# Substitutions in a nanobody designed against RecX

The target was the regulatory protein RecX from Archangiaceae.

Target sequence: MRRTRKERGLARGQEKDQLLVKLLKADAPYEELKRALLELEKRWLREAKTEVERQLTRRGIAEELVSQAYAFDMPWEEFGQWLRRVQRLGFSNLALRVHIACLYVQSLHLFPRRAREAWDMLEDAERRVLRIRKEHFLRKESLNAIAHAKKVATVSRPASR

Starting nanobody (numbered sequentially, not by an antibody scheme): QVQLVESGGALVQPGGSLRLSCAASGFTLGDFNVRWYRQAPGKEREWVAAINSGGGGTTYEDSVKGRFTISRDDARNTVYLQMNSLKPEDTAVYYCAAVRYFYNRGYGYFVAYKHWGQGTQVTVSS

Predicted starting complex, target first:
């Protein structure tokens, strides 16, 4: 039985989650996680039937690599590489825009010279969240994540120019 | 008040041994994977060793394999790094980090929850 694009997307998401559960539970080194995610991307790009599927694949893997670089406290050369890829490709959705901005601010102890960009990105994400309806399920969770990132940030927002 | 505190750093001669401790207060360390990192002057922080929350899974960076042993005592809420056959290249500030992952169904991805220690200085010198 042939799967629809939506069904293929769900199956890919489940496959990535299962891979990550296995590797994260074992606390695999960052390089093992990176290699596994890039091999998964390579295979999914070969199997993709549409350009929309290929773009979604590239965005999702880049976003995951930012998350893993954060989780392993990778230096700017690594974290920044994936962050720039996300910025070029665009975010998959508002929730991931918020997530990535929060991770950037929370990583500033490793690259404090990036503070202006990181805080600008977080505030832009916050403005976008404030425009969605108050009852939307993502609004409360997103504002909580932003508040947490601000609370735990060790590098303060630079003064306005 | 959540804290993760490293201790046991000292000055030691090449070939010597040290045992570092990473003690948690305000949270249950047993629920977390724990990693040791080190940062030498002028260098980037590098991963050294890791132990999963189950205690049976340990991993090491190649340059410390066979010399360093990570272990956990969840009853004492503490993780240890036993460092043997120390070399001048092991000179660094050593940090522990506690990491726990949650799947956030609202976001559709895993979220890392991390605590860092303040670091303890290890110096290996003649």
């Amino acid at each position: 039985m042939r799967r629809t694009r939506k069904e293929r997307g769900l199956a890919r998401g489940q496959e990535k989650d299962q891979l990550l559960v296995k590797l994260l539970k074992a606390d695999a080194p960052y390089e093992e996680l990176k290699r596994a995610l890039l091999e998964l991307e390579k295979r999914w790009l070969r199997e993709a039937k549409t350009e929309v599927e290929r773009q979604l694949t590239r965005r999702g893997i880049a976003e995951e690599l930012v998350s893993q670089a954060y989780a392993f406290d990778m230096p700017w050369e690594e974290f920044g590489q994936w962050l720039r890829r996300v910025q070029r490709l665009g975010f998959s959705n508002l929730a991931l825009r918020v997530h990535i901005a929060c991770l950037y601010v929370q990583s500033l102890h490793l690259f404090p010279r990036r503070a202006r960009e990181a805080w600008d990105m977080l505030e832009d994400a916050e403005r976008r969240v404030l425009r969605i309806r108050k009852e939307h399920f993502l609004r409360k969770e997103s504002l909580n994540a932003i508040a947490h990132a601000k609370k735990v940030a060790t590098v303060s927002r630079p003064a306005s120019r | 008040q959540v804290q993760l505190v490293e201790s046991g750093g000292a000055l030691v001669q090449p070939g010597g041994s040290l045992r570092l401790s990473c003690a948690a207060s305000g949270f249950t360390l047993g629920d977390f994977n724990v990693r040791w990192y080190r940062q030498a002057p002028g260098k980037e922080r590098e991963w050294v060793a890791a132990i999963n929350s189950g205690g049976g899974g340990t991993t090491y960076e190649d340059s410390v394999k066979g010399r360093f042993t990570i272990s956990r005592d969840d009853a004492r809420n503490t993780v240890y790094l036993q460092m043997n056959s120390l070399k001048p290249e092991d000179t660094a500030v050593y940090y522990c980090a506690a990491v726990r992952y949650f799947y956030n169904r609202g976001y559709g991805y895993f979220v890392a929850y991390k605590h860092w220690g303040q670091g303890t200085q290890v110096t290996v010198s003649s």

All structures and effects on binding were predicted computationally, and none was measured.

## N33E

The N33E substitution in CDR1 was read as a probable loss in predicted affinity. In the starting design, which served as the first lead, binder Asn33 hydrogen-bonded to the backbone of target Leu24 and rested against target Asp27. The mutant could not be placed reliably on RecX. Glutamate lacks the amide donor and would bring a negative charge near Asp27, either of which could account for the loss.

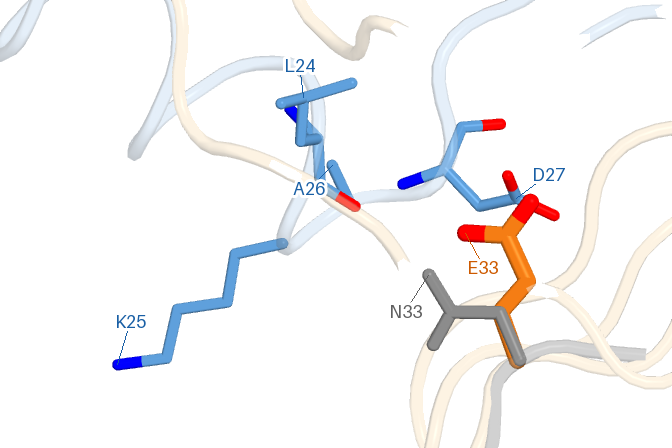
N33E overlaid on the earlier pose, with the old side chain in gray, the new one in orange and target Leu24, Lys25, Ala26 and Asp27 in blue. Only one of the repeated predictions is pictured each time, with dashes for its possible hydrogen bonds; some don't hold up in repeat predictions, and the text doesn't count them.

## R35H

With R35H, predicted binding went down. Binder Arg35, also in CDR1, formed a salt bridge with target Asp27, hydrogen-bonded to the backbone of target Ala71 and lay against target Phe72. No dependable complex was obtained for the mutant. Histidine is shorter and mostly neutral, so it probably could not span these partners or match the acid's charge.

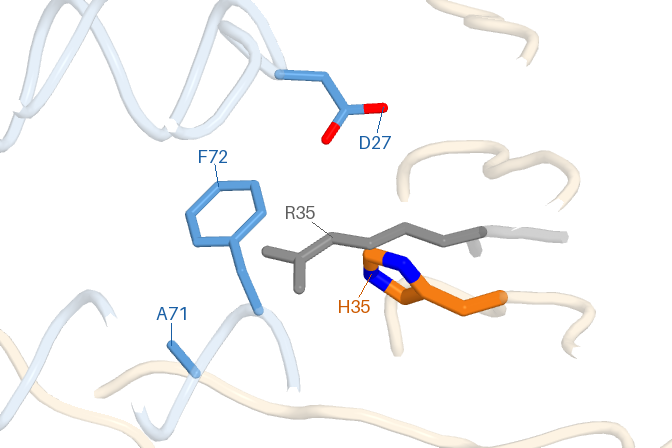
R35H beside target Asp27, Ala71 and Phe72.

## R35I

Carrying R35I, the binder was impaired in predicted binding relative to the current lead, and its position on the target was uncertain. Isoleucine might offer a nonpolar surface to target Phe72, but it can replace neither the salt bridge nor the side-chain hydrogen bond of arginine.

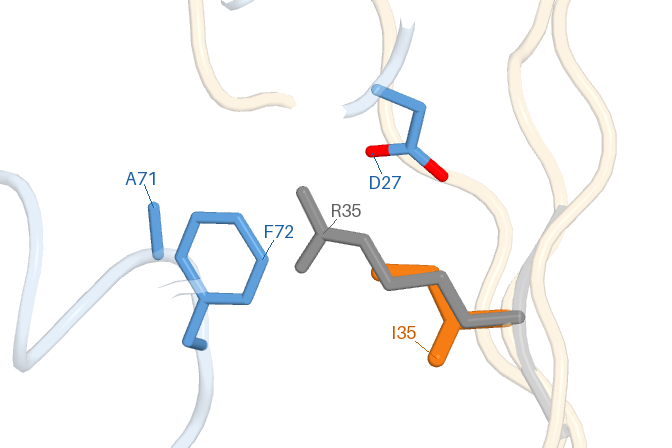
R35I overlaid on the earlier pose, with target Asp27, Ala71 and Phe72.

## N33Y

The next mutant, N33Y, was predicted to hurt binding to the target. It yielded no trustworthy binding geometry. Because tyrosine adds no charge, repulsion from target Asp27 could not explain both results at this position. A plausible shared cause was loss of the short-range hydrogen bond from asparagine to the target's Leu24 backbone.

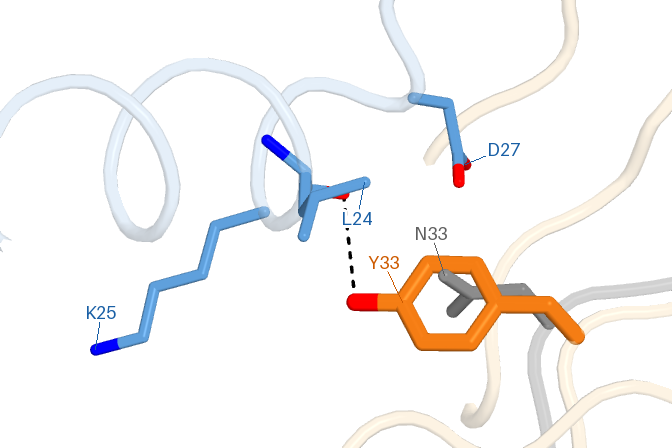
N33Y beside target Leu24, Lys25 and Asp27.

## Y107E

The computed outcome for Y107E in CDR3 was a probable loss in affinity. Binder Tyr107 lay against target Ala95, Leu138 and Glu141 and hydrogen-bonded to the Glu141 backbone. The mutant's contacts could not be assigned with confidence, but exchanging an aromatic ring for a carboxylate presumably suited this partly nonpolar, partly acidic patch poorly.

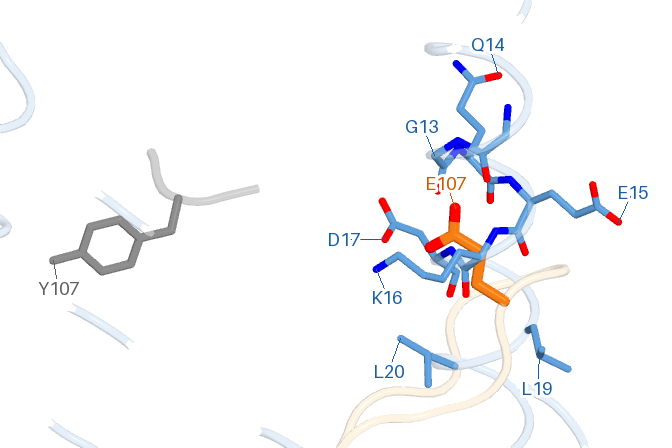
Y107E overlaid on the earlier pose, with target Arg12 through Asp17, Leu19 and Leu20.

## G108S

Modelled binding decreased with G108S. Binder Gly108 had no persistent contact with RecX, and the mutant gave no reliable pose, so contacts did not explain the result. Glycine may have allowed a CDR3 backbone conformation less accessible to serine. The starting design remained the current lead.

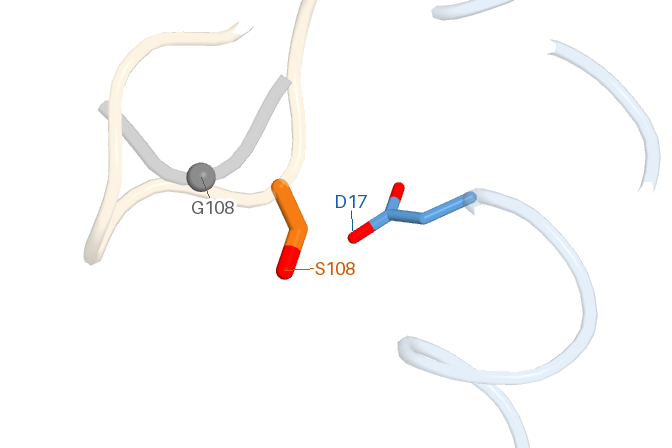
G108S shown with target Asp17.

## G106L

Carrying G106L, the binder was improved in predicted binding over the current lead. Gly106 in CDR3 only grazed target Phe137, Leu138 and Glu141, whereas leucine settled against Phe137. The gain likely came from covering an aromatic surface that glycine, lacking a side chain, had left largely unused. The substitution was carried forward.

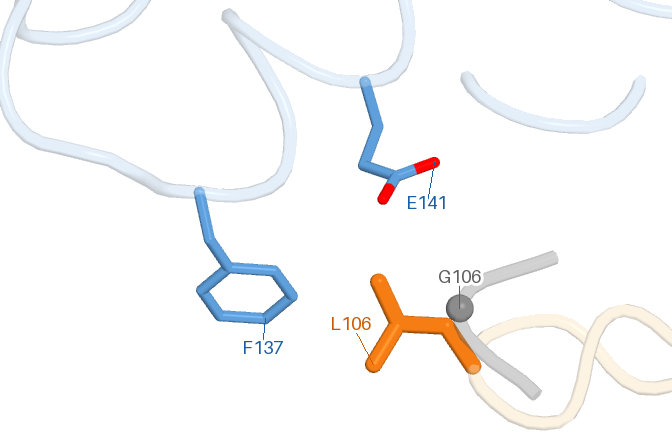
G106L beside target Phe137 and Glu141.

## R35M

Introduced into the new lead, R35M was predicted to hurt binding severely. Binder Arg35 had still linked target Asp27, the Ala71 backbone and Phe72, and without it the complex was poorly defined. Methionine approximates the long, flexible stem of arginine, which suggested that the charged, hydrogen-bonding tip was the essential part.

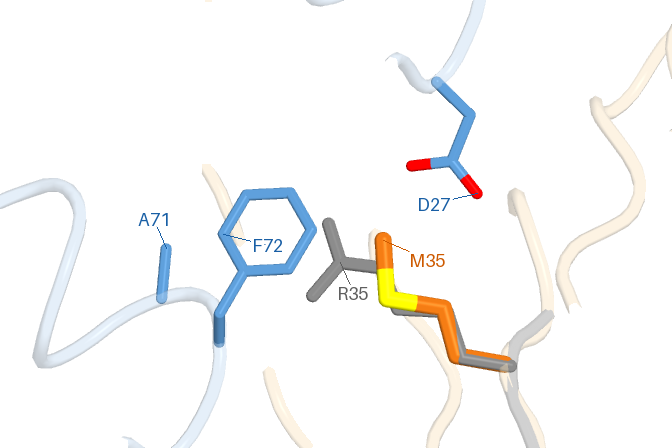
R35M overlaid on the earlier pose, with target Asp27, Ala71 and Phe72.

## Y109H

Y109H in CDR3 was read as a probable gain in predicted affinity. Binder Tyr109 had leaned on target Leu96 and His99. Histidine instead lay against target Glu63 and Glu64 and hydrogen-bonded to target Ser67, so the smaller ring appeared to suit a neighbouring polar site. In the same loop, Leu106 gained contact with target Ala95, while Tyr107 gained target His99 and lost target Leu138. This mutant became the current lead.

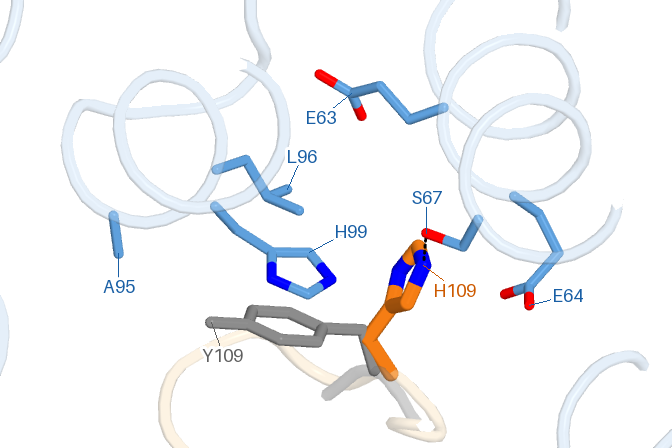
Y109H among target Glu63, Glu64, Ser67, Ala95, Leu96 and His99.

## Y101N

With Y101N, computed binding fell. Binder Tyr101 in CDR3 spanned target Leu24 and Ala71, while asparagine reached only Leu24. In CDR1, Asn33 lost its hydrogen bond, and both Asn33 and Arg35 lost packing against target Asp27. New contacts from binder Ala112 to target Tyr70 and from binder Lys114 to target Asp73 evidently did not compensate, and tyrosine was retained.

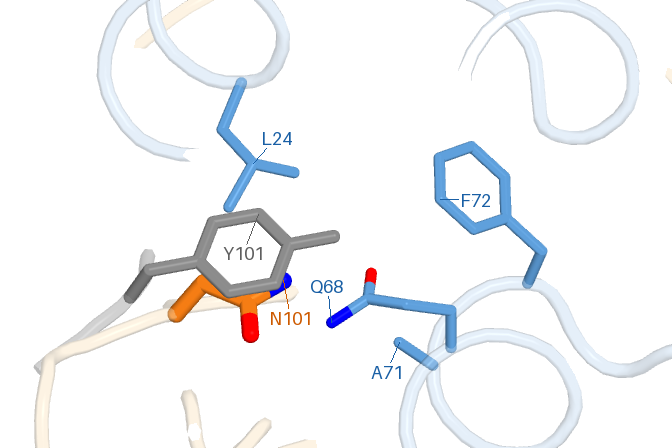
Y101N beside target Leu24, Gln68, Ala71 and Phe72.

## V111H

Carrying V111H, the binder was essentially unchanged in predicted binding. Val111 in CDR3 sat against target His99, whereas histidine only brushed target His99 and Leu103. Binder Asn33 gained a hydrogen bond to target Asp27, and binder Tyr37 met target Asp73. Conversely, binder Arg35, Glu44 and Trp47 lost packing against target Asp27, Pro75 and Pro29, respectively. These shifts may have cancelled out, and the substitution was not adopted.

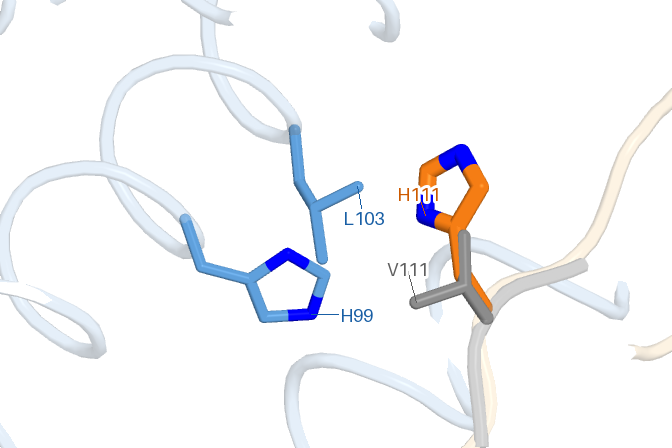
V111H beside target His99 and Leu103.

## N33L

Back in CDR1, N33L was predicted to weaken binding. Leucine lost the hydrogen bond to the target's Leu24 backbone and made only marginal contact with target Asp27, against which binder Arg35 also ceased to pack. Since leucine is close to asparagine in size and shape, the result pointed to a need for the amide itself. Asn33 was kept.

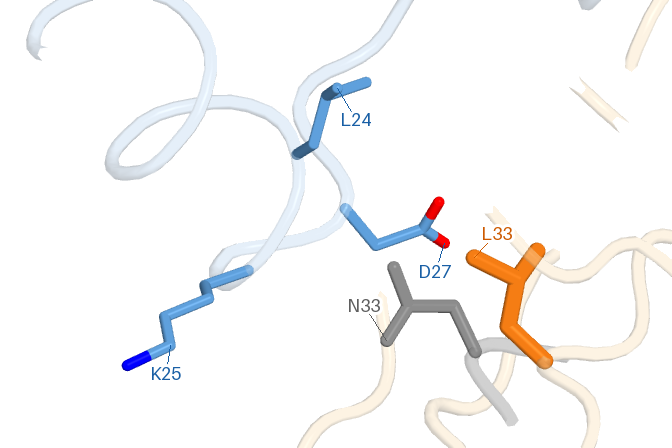
N33L beside target Leu24, Lys25 and Asp27.

## F110L

The prediction for F110L indicated a large loss in affinity. Binder Phe110 in CDR3 covered Leu20, Val21 and Leu24 on a target helix, while leucine merely skimmed these residues and Ser67. The Asn33 hydrogen bond and CDR1 packing against target Asp27 also disappeared, although binder Ala112 and Trp116 gained contacts. Hydrophobicity alone seemed insufficient here without the reach and broad face of the ring.

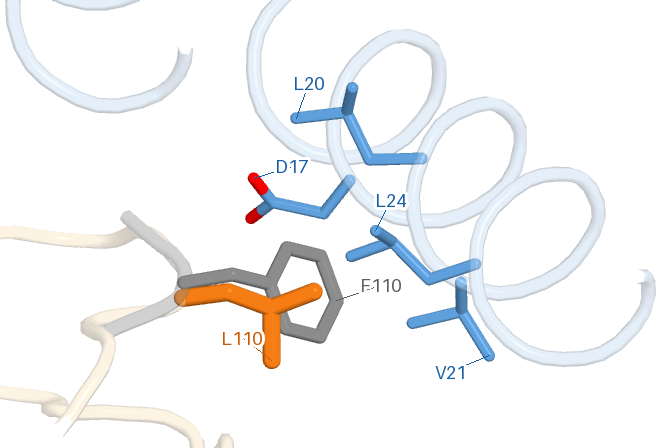
F110L beside target Asp17, Leu20, Val21 and Leu24.

## R35M

When R35M was applied to the lead containing G106L and Y109H, predicted binding again dropped sharply. Binder Arg35 had retained its interactions with target Asp27, Ala71 and Phe72, and the mutant once more lacked a credible docked arrangement. The altered CDR3 had apparently not reduced the dependence on arginine.

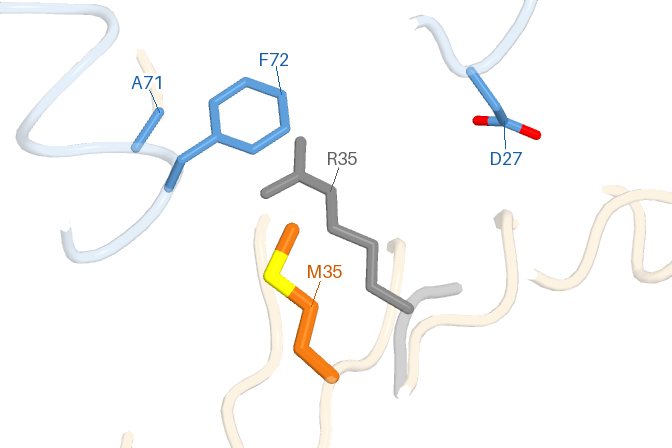
R35M beside target Asp27, Ala71 and Phe72.

## Y101L

Carrying Y101L, the binder was strongly impaired in modelled binding relative to the current lead. Like asparagine, leucine kept contact with target Leu24 but lost target Ala71, and the same CDR1 contacts disappeared. This shared pattern across polar and nonpolar replacements suggested that the tyrosine ring both bridged two target helices and helped to seat CDR1.

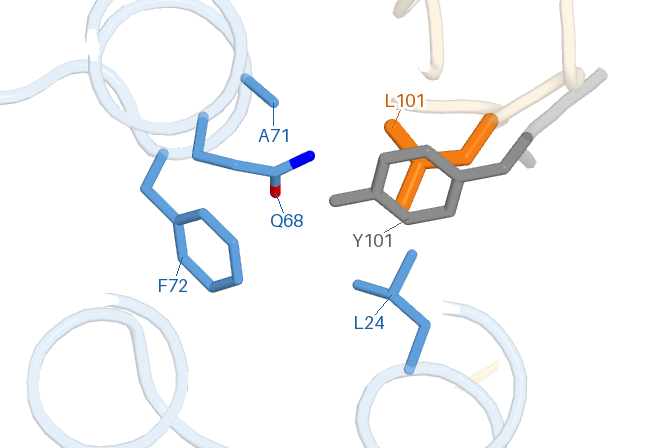
Y101L beside target Leu24, Gln68, Ala71 and Phe72.

## K114V

Near the end of CDR3, K114V was predicted to help binding. Binder Lys114 had contacted target Tyr70 and Ala71, hydrogen-bonded to the Tyr70 backbone and formed a salt bridge with target Asp73. Valine scarcely reached Ala71, but Arg45 of the binder framework took over the salt bridge, and binder Tyr107 gained contact with target Leu96. Binder Trp116 lost its hydrogen bond to Asp73, and binder Leu106 lost target Ala95 and Leu138.

Valine's own contacts did not explain the improvement, although the new pairing of Asp73 with Arg45 may have contributed. The substitution was carried forward.

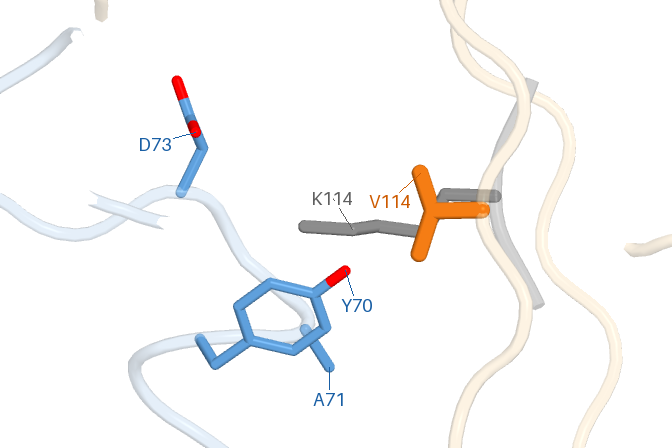
K114V beside target Tyr70, Ala71 and Asp73.

## H109T

H109T was read as a probable gain in computed affinity. In the current lead, binder His109 contacted target Glu63 and Glu64 and hydrogen-bonded to target Glu64 and Ser67. Threonine kept only the packing and hydrogen bond with Glu64, so no added contact accounted for the gain. A compact hydroxyl-bearing side chain may have engaged the carboxylate with less crowding. This mutant became the current lead.

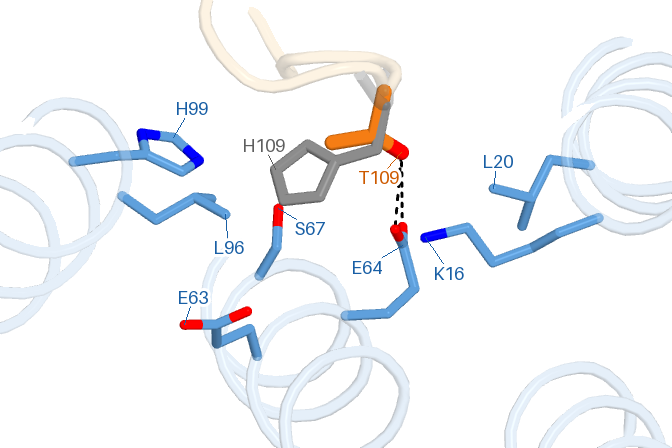
H109T among target Lys16, Leu20, Glu63, Glu64, Ser67, Leu96 and His99.

## L106K

With L106K, predicted binding fell steeply. Binder Leu106 had nestled against target Phe137, Leu138 and Glu141, and the mutant could not be positioned with confidence. Although lysine could in principle pair with Glu141, placing a charge against the adjacent nonpolar residues probably cost more. Leucine was retained.

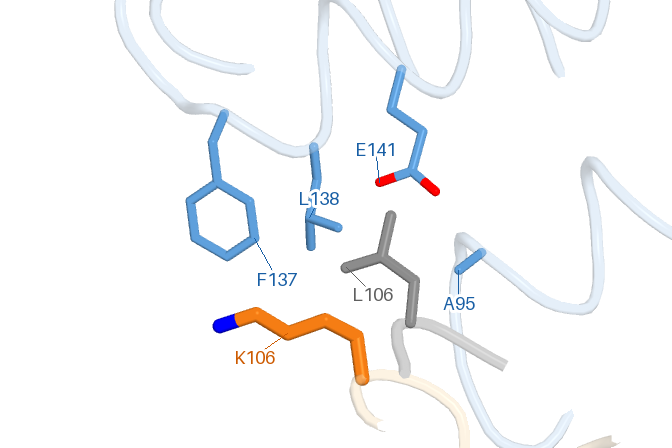
L106K beside target Ala95, Phe137, Leu138 and Glu141.

## Final design

The highest-ranked variant differed from the start by G106L, Y109T (by way of histidine) and K114V. It was predicted to bind far better than the starting nanobody, and its interface was modelled with confidence.

Final sequence: QVQLVESGGALVQPGGSLRLSCAASGFTLGDFNVRWYRQAPGKEREWVAAINSGGGGTTYEDSVKGRFTISRDDARNTVYLQMNSLKPEDTAVYYCAAVRYFYNRLYGTFVAYVHWGQGTQVTVSS

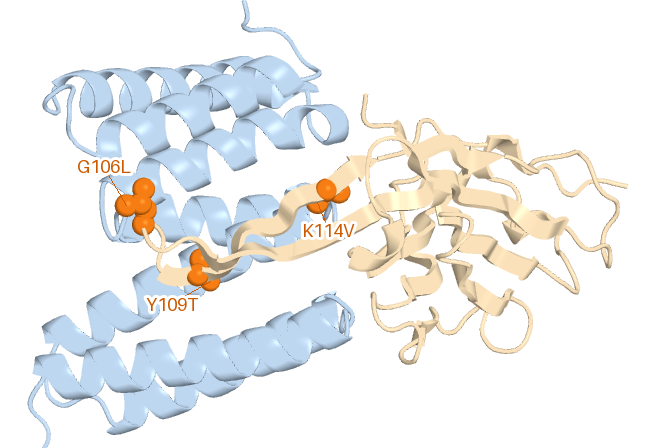
The final complex, with RecX in pale blue, the nanobody in pale orange and the side chains that differ from the start as orange spheres.

## What the predictions favored

In CDR1, the predictions favored specific polar groups around target Asp27: a short amide at binder position 33 to bond with the target's Leu24 backbone, and arginine at 35 to join Asp27 to the target's Ala71 backbone. In CDR3, they favored aromatic rings, with Tyr101 across target Leu24 and Ala71, and Phe110 over target Leu20, Val21 and Leu24.

Elsewhere in that loop, they preferred leucine at 106 against target Phe137, tyrosine over glutamate at 107 near target Ala95, glycine over serine at 108, and a small hydrogen-bond donor at 109 facing target Glu64. Position 111 tolerated valine or histidine. Valine outranked lysine at 114, with framework Arg45 supplying the partner for target Asp73.

The changes to avoid, according to these predictions, were removing the amide at binder position 33 or the guanidinium at 35, replacing the rings at 101 or 110 with smaller side chains, and introducing lysine at 106, glutamate at 107 or serine at 108.